Substitutions in a nanobody designed against a bacterial DUF433 protein

The target was a bacterial DUF433 domain-containing protein: MTAYSNIIKINPNKRFGKPCIRETRITVYDVLKYLASGMQIEQIIDDFPELTKEDISACLAFAADREHKLQYA

The starting nanobody, numbered sequentially like the target, was: QVQLQESGGGLVQAGGSLRLSCAASGQLFNVPAMGWFRQAPGKEREFVALIELILGSTYYADSVQGRFTISRDNAETTVYLQMNSLKPEDTAVYYCAASGRARKTSPSYYPYWGQGTQVTVSS

Computed backbone of the complex, before any changes:
């Protein structure tokens, strides 16, 4: 069971089909970029009050799952 | 660190237009937002506009909404402020600023500042 399936949505008509958080236009990629810029999770939530800690965790879970699926046995 | 250089200020008649530029250099991956602030004589530095460099969203102070447009070039190293329908009350020193936060309109969230460029709007 993945924690992200109810949070990360793909709509082909939104952000060119990039995975977005719920009904927002914020993508998993955007969240990863904010984290990479040095923002803490609490700062991201303060700056983007439409997001929750669960949303950030879902973005990380999605990214981790994607990295795992890129591997072959 | 981030270095900012403004250009494009000057004297313009009321109703006219002016375009400010801000060239940014340095460690730009640490900069989720860039914006413009202004300071008129005897007043505090006030927010004018910002652009979120990751999302691309733009935000404006009520006093300039519909008249000013913030944008960036394709290389994302230069931010512009297009100022239309200028009024004498727009007279101020305009500052380019950069932040490690997004969607913040207080100067206290902006650690990087340019030197400022004077805009004077005559009636």
């Amino acid at each position: 069971m993945t924690a992200y399936s109810n949070i990360i949505k793909i709509n082909p008509n939104k952000r060119f089909g990039k995975p977005c958080i719920r009904e927002t236009r914020i993508t998993v990629y955007d969240v990863l970029k904010y984290l990479a810029s040095g923002m803490q999770i609490e700062q991201i939530i303060d700056d983007f009050p439409e997001l929750t800690k669960e949303d950030i965790s879902a973005c990380l879970a999605f990214a981790a799952d994607r990295e795992h699926k890129l591997q072959y046995a | 660190q981030v270095q900012l250089q403004e250009s494009g200020g000057g004297l313009v008649q009321a109703g006219g237009s002016l375009r400010l530029s801000c060239a940014a250099s340095g460690q730009l991956f640490n900069v989720p937002a860039m914006g413009w602030f202004r300071q008129a004589p005897g007043k505090e530095r006030e927010f004018v506009a910002l652009i979120e460099l990751i999302l691309g969203s733009t935000y404006y102070a009520d006093s300039v909404q519909g008249r000013f447009t913030i944008s960036r070039d394709n290389a994302e190293t230069t931010v512009y402020l297009q100022m239309n329908s200028l009024k004498p009350e727009d007279t101020a020193v305009y500052y380019c600023a950069a932040s490690g936060r997004a969607r913040k309109t207080s100067p206290s969230y902006y650690p990087y500042w340019g030197q400022g460029t004077q805009v004077t709007v005559s009636s």

All structures and binding effects here are predictions rather than measurements, and they could be mistaken.

The first candidate combined E52D and I54M in the binder's CDR2. E52 had grazed target Y34 and F48, while I54 lay against target D30, K33 and Y34. The pair was predicted to be affinity-reducing. D52 formed a hydrogen bond to Y34, but M54 lost D30, perhaps because flexible methionine filled the site less snugly. The starting design remained the current lead.

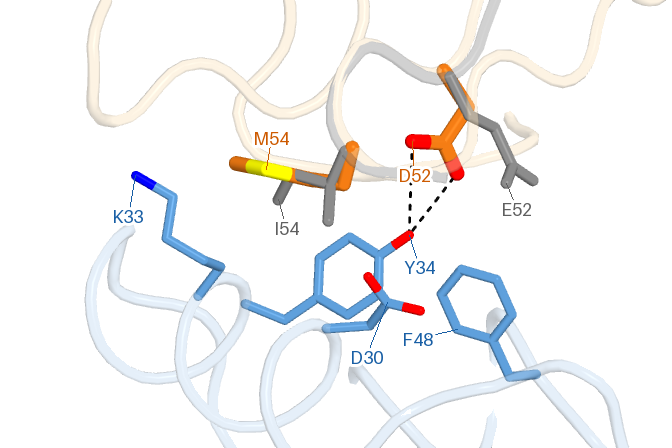
E52D and I54M near target D30, K33, Y34 and F48, with old side chains gray, new ones orange and target residues blue. In every panel, a dashed line is a polar contact in that particular model; the text follows the consensus of the predictions, so the two can differ.

Next came N30H in CDR1 and A102Y in CDR3. N30 had brushed target S37; A102 touched target F48 and hydrogen-bonded through its backbone to target D47. In the modelling, this candidate underperformed the current lead. H30 bonded to the S37 backbone and Y102 reached target Y34 and M39, but binder P32 and L55 lost Y34. The bulky ring may have crowded its neighbours.

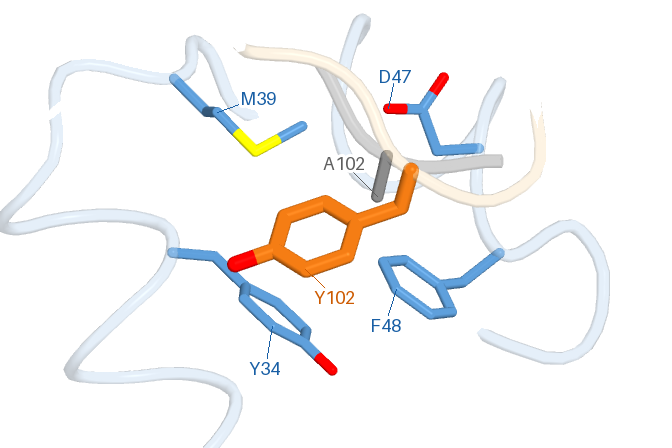
A102Y beside target Y34, M39, D47 and F48.

I54L was then paired with K104Y in CDR3. I54 had rested on target D30, K33 and Y34, and K104 formed salt bridges to target D46 and D47. Per the model, the pair probably lowered affinity sharply. No reliable binding arrangement emerged. Removing a positive charge beside the aspartates was a plausible cause, although leucine's different branching could also have mattered.

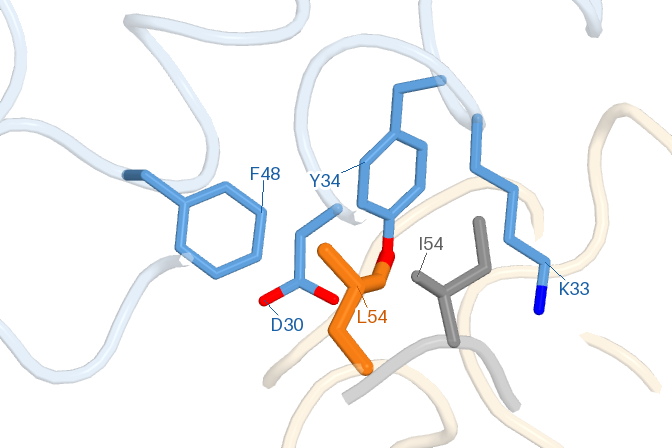
I54L beside target D30, K33, Y34 and F48.

Another candidate joined K104Y to R101P, also in CDR3. Both original residues had formed salt bridges to target D46 and D47, and R101 also leaned on target Q43. The predicted effect was strongly affinity-reducing, with no dependable pose. The acidic patch had presumably lost its partners, and proline may have distorted the loop.

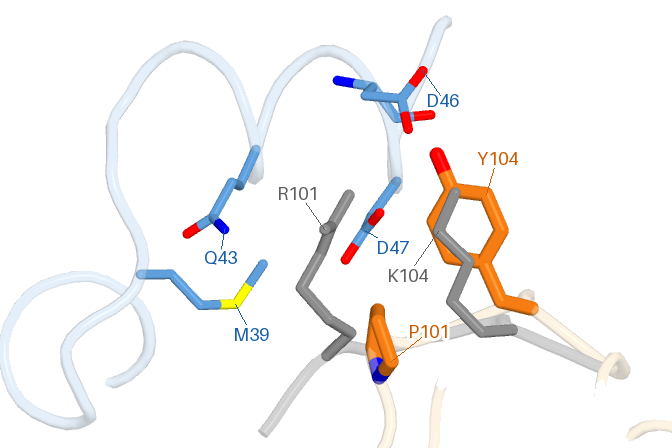
R101P and K104Y, laid onto the earlier design's pose, near target Q43, D46 and D47.

R101K and A102M altered the arginine facing target Q43, D46 and D47 and the alanine beside target D47 and F48. The candidate fell far short of the current lead in predicted binding, and its placement was uncertain. Lysine preserved the charge, so either arginine's reach and broad hydrogen-bonding group mattered, or methionine fitted poorly, or both.

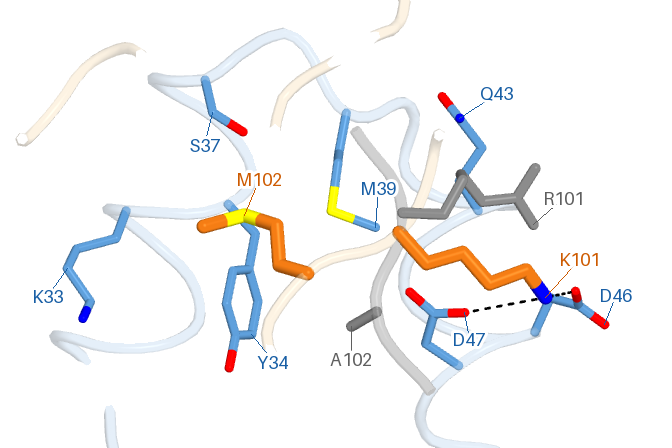
R101K and A102M near target Y34, M39, D46 and D47.

I54V shortened the residue lying on target D30, K33 and Y34, while R103K replaced a CDR3 arginine that rested on target F48 and formed a salt bridge to target E50. The model suggested that together they weakened binding. V54 retained its partners, but K103 kept only F48, making the lost salt bridge a likely contributor.

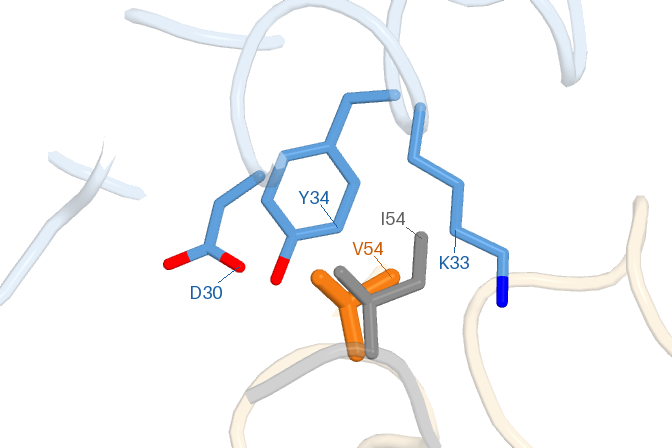
I54V beside target D30, K33 and Y34.

P32G and R101G removed the CDR1 proline's ring from target Y34 and S37 and the arginine from target Q43, D46 and D47. This candidate was classed as strongly affinity-reducing in the prediction, and could not be placed with confidence. The glycines probably sacrificed both side-chain contact and loop rigidity.

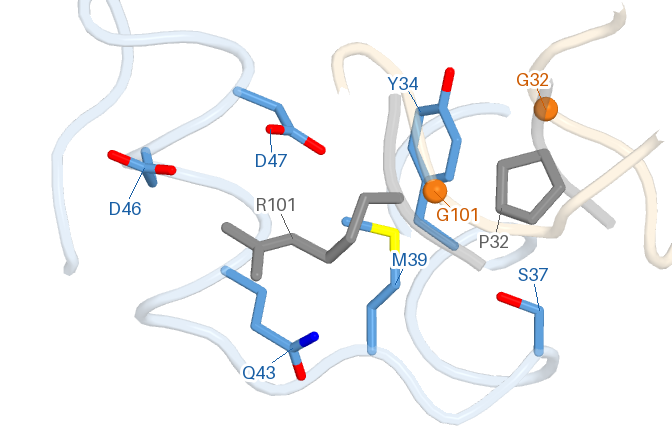
P32G and R101G near target Y34, S37, D46 and D47.

F29M and P32V both fell in CDR1, where F29 had skimmed target S37 and P32 lay against target Y34 and S37. The candidate outperformed the current lead in the modelling and replaced it. M29 only grazed target A36 and S37, and V32 kept Y34. Valine's compact, nonpolar side chain plausibly suited that ring, but the contacts did not explain the gain.

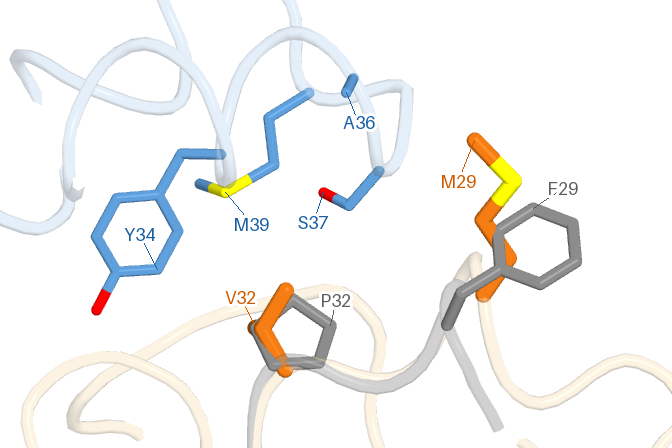
F29M and P32V near target Y34, A36, S37 and M39.

M29S was combined with G100L in CDR3. M29 had made glancing contact with target A36 and S37, and G100 with target M39. According to the model, the pair probably raised affinity, and both substitutions were carried forward. S29 and L100 remained marginal to the interface, so any benefit may have come indirectly, through loop shape.

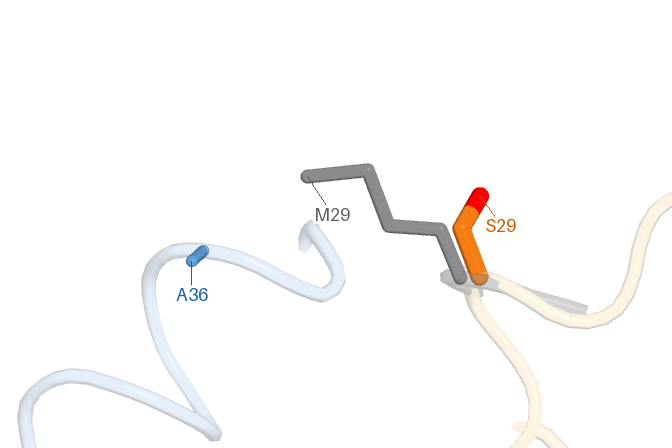
M29S near target A36.

V32L enlarged the residue on target Y34, and R103K replaced the arginine spanning target F48 and E50. The computed result was strongly affinity-reducing. L32 still met Y34, while K103 kept F48 and bonded to the backbone of target D47, again without bridging to E50. Binder I54 and L55 also lost contacts, suggesting that the added bulk or the missing bridge had shifted the fit.

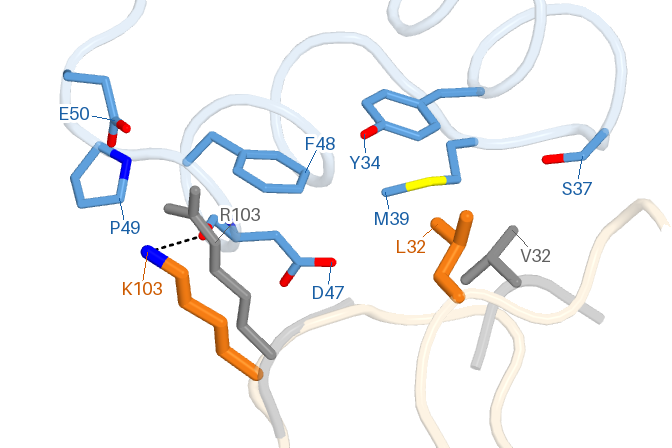
V32L and R103K near target Y34, D47, F48 and E50.

R101P and R103I replaced the arginines paired with target D46 and D47 and with target E50, respectively. The candidate was predicted to perform far below the current lead, and no credible complex was obtained. Neither nonpolar replacement could answer the target's negative charge, which probably accounted for much of the loss.

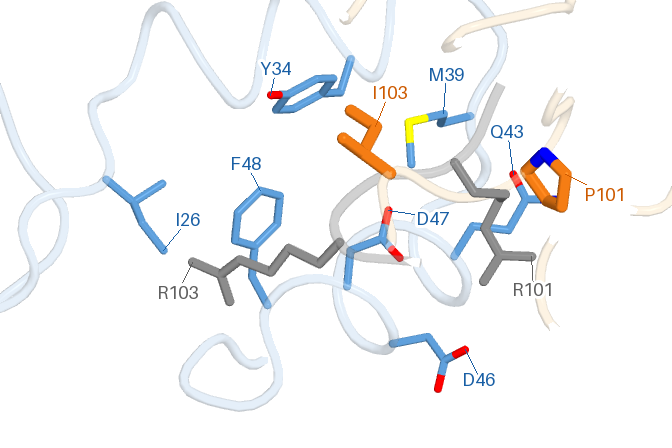
R101P and R103I near target Q43, D46, D47 and F48.

I54A trimmed the side chain on target D30, K33 and Y34, while R103V replaced the one on target F48 and E50. By the model's estimate, affinity probably fell steeply. The binding geometry was unresolved, but alanine would offer little packing surface and valine could form no salt bridge.

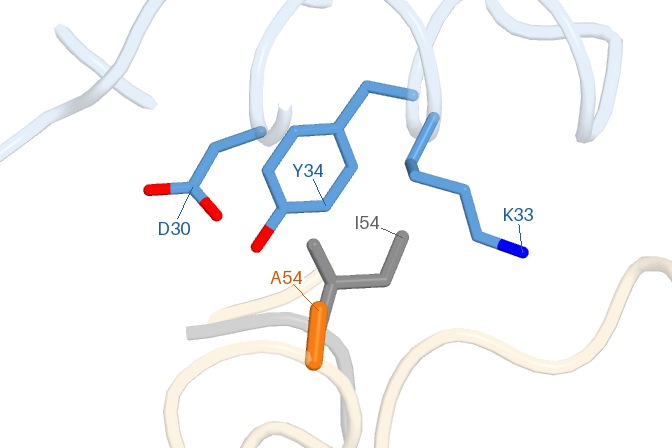
I54A, laid onto the earlier design's pose, beside target D30, K33 and Y34.

R101Q was tried with A102M. R101 had engaged target Q43, D46 and D47, and A102 now lay against target Y34 and F48 while bonding to D47. The prediction was strongly affinity-reducing, again without a trustworthy pose. Glutamine could donate hydrogen bonds but lacked charge, and methionine may have been too large for the alanine's space.

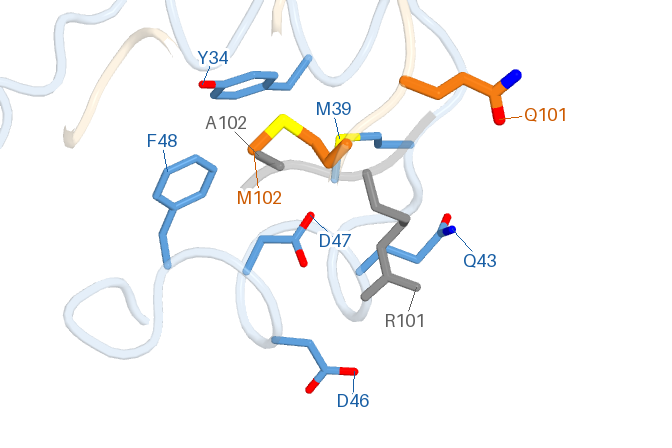
R101Q and A102M near target Y34, D46, D47 and F48.

N30S and E52D changed residues that only brushed target S37 and Y34, respectively. In computed binding, this candidate surpassed the current lead and took its place. S30 stayed peripheral, while D52 packed against Y34 and hydrogen-bonded to it. Binder V32 gained target M39, although binder L55 withdrew from target D30, Y34 and F48. The shorter acid probably sat better against the tyrosine. It had made the same bond in the first candidate, so that loss may have reflected I54M, though the backgrounds differed.

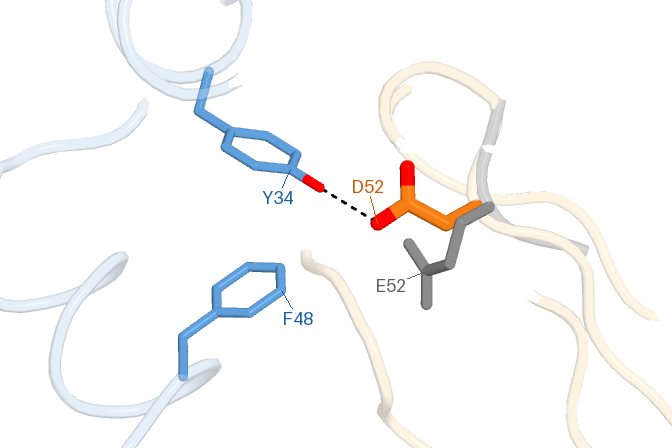
E52D beside target Y34 and F48.

L55W in CDR2 was paired with R103L. L55 had rested on target I26, and R103 on target F48 and E50. The model indicated a probable large drop in affinity. W55 lost I26 and merely skimmed target R15, R25, D30 and Y34, while L103 kept F48 without the salt bridge. Nonpolar bulk apparently did not make up for lost fit and charge.

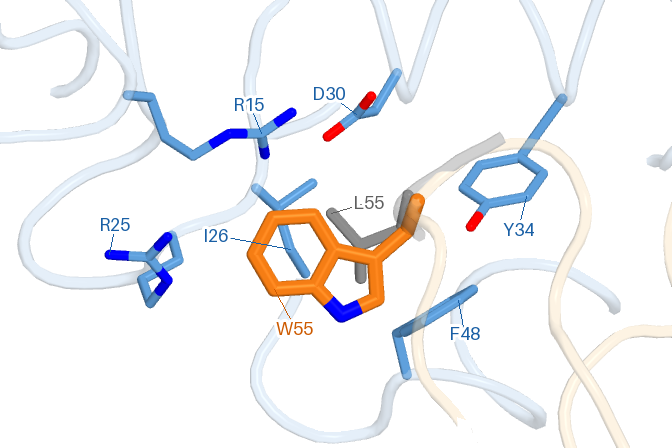
L55W near target R15, R25, I26, D30 and Y34.

D52E and L55Q replaced the aspartate bonded to target Y34 and the leucine on target I26. The pair was predicted to be affinity-reducing. Q55 left I26, hydrogen-bonded to target D30 and touched target F48, while E52 lost the bond to Y34 and binder V32 lost target M39. The new polar contact seemingly did not repay these losses.

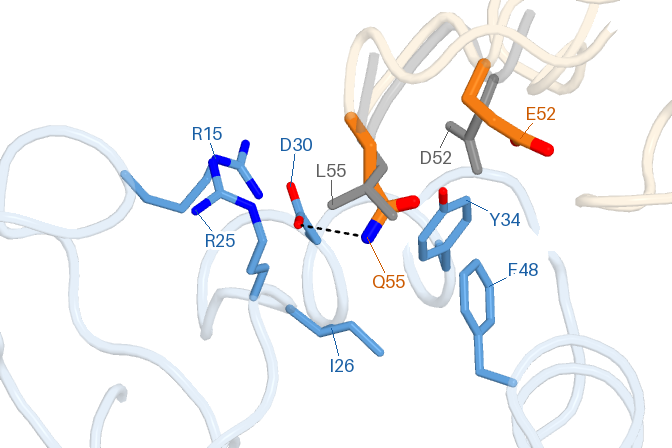
D52E and L55Q near target I26, D30, Y34 and F48.

The best design overall carried F29S, N30S, P32V, E52D and G100L. It was predicted to bind far better than the start, with a confidently modelled interface.

Its sequence was: QVQLQESGGGLVQAGGSLRLSCAASGQLSSVVAMGWFRQAPGKEREFVALIDLILGSTYYADSVQGRFTISRDNAETTVYLQMNSLKPEDTAVYYCAASLRARKTSPSYYPYWGQGTQVTVSS

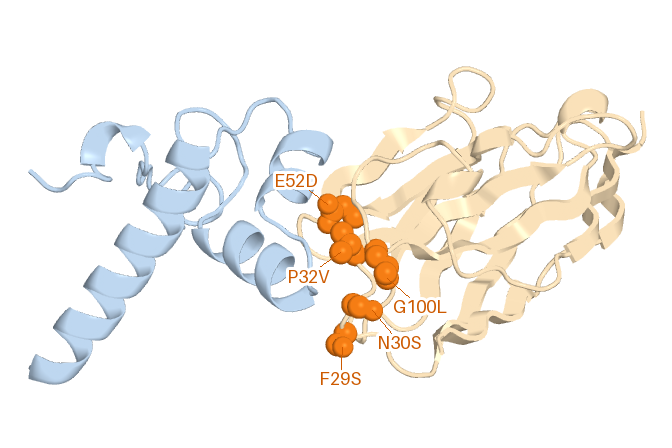
The final complex, with the target pale blue, the binder pale orange and side chains that differ from the start as orange spheres.

The predictions favored a positively charged CDR3 against the target's acidic residues: binder R101 and K104 facing target D46 and D47, and binder R103 lying on target F48 while reaching E50. Between the arginines, small A102 bonded through its backbone to target D47. Every candidate that altered one of these positions fared worse, even when lysine replaced arginine, although substitutions always came in pairs and individual effects remained inferences.

Around target Y34, the predictions favored compact partners: a branched valine at binder position 32, a short hydrogen-bonding aspartate at 52 and isoleucine at 54, with leucine at 55 against target I26. Peripheral binder positions 29, 30 and 100 accepted change. They argued against removing CDR3 charge, replacing I54 or adding bulk at binder positions 32, 55 and 102.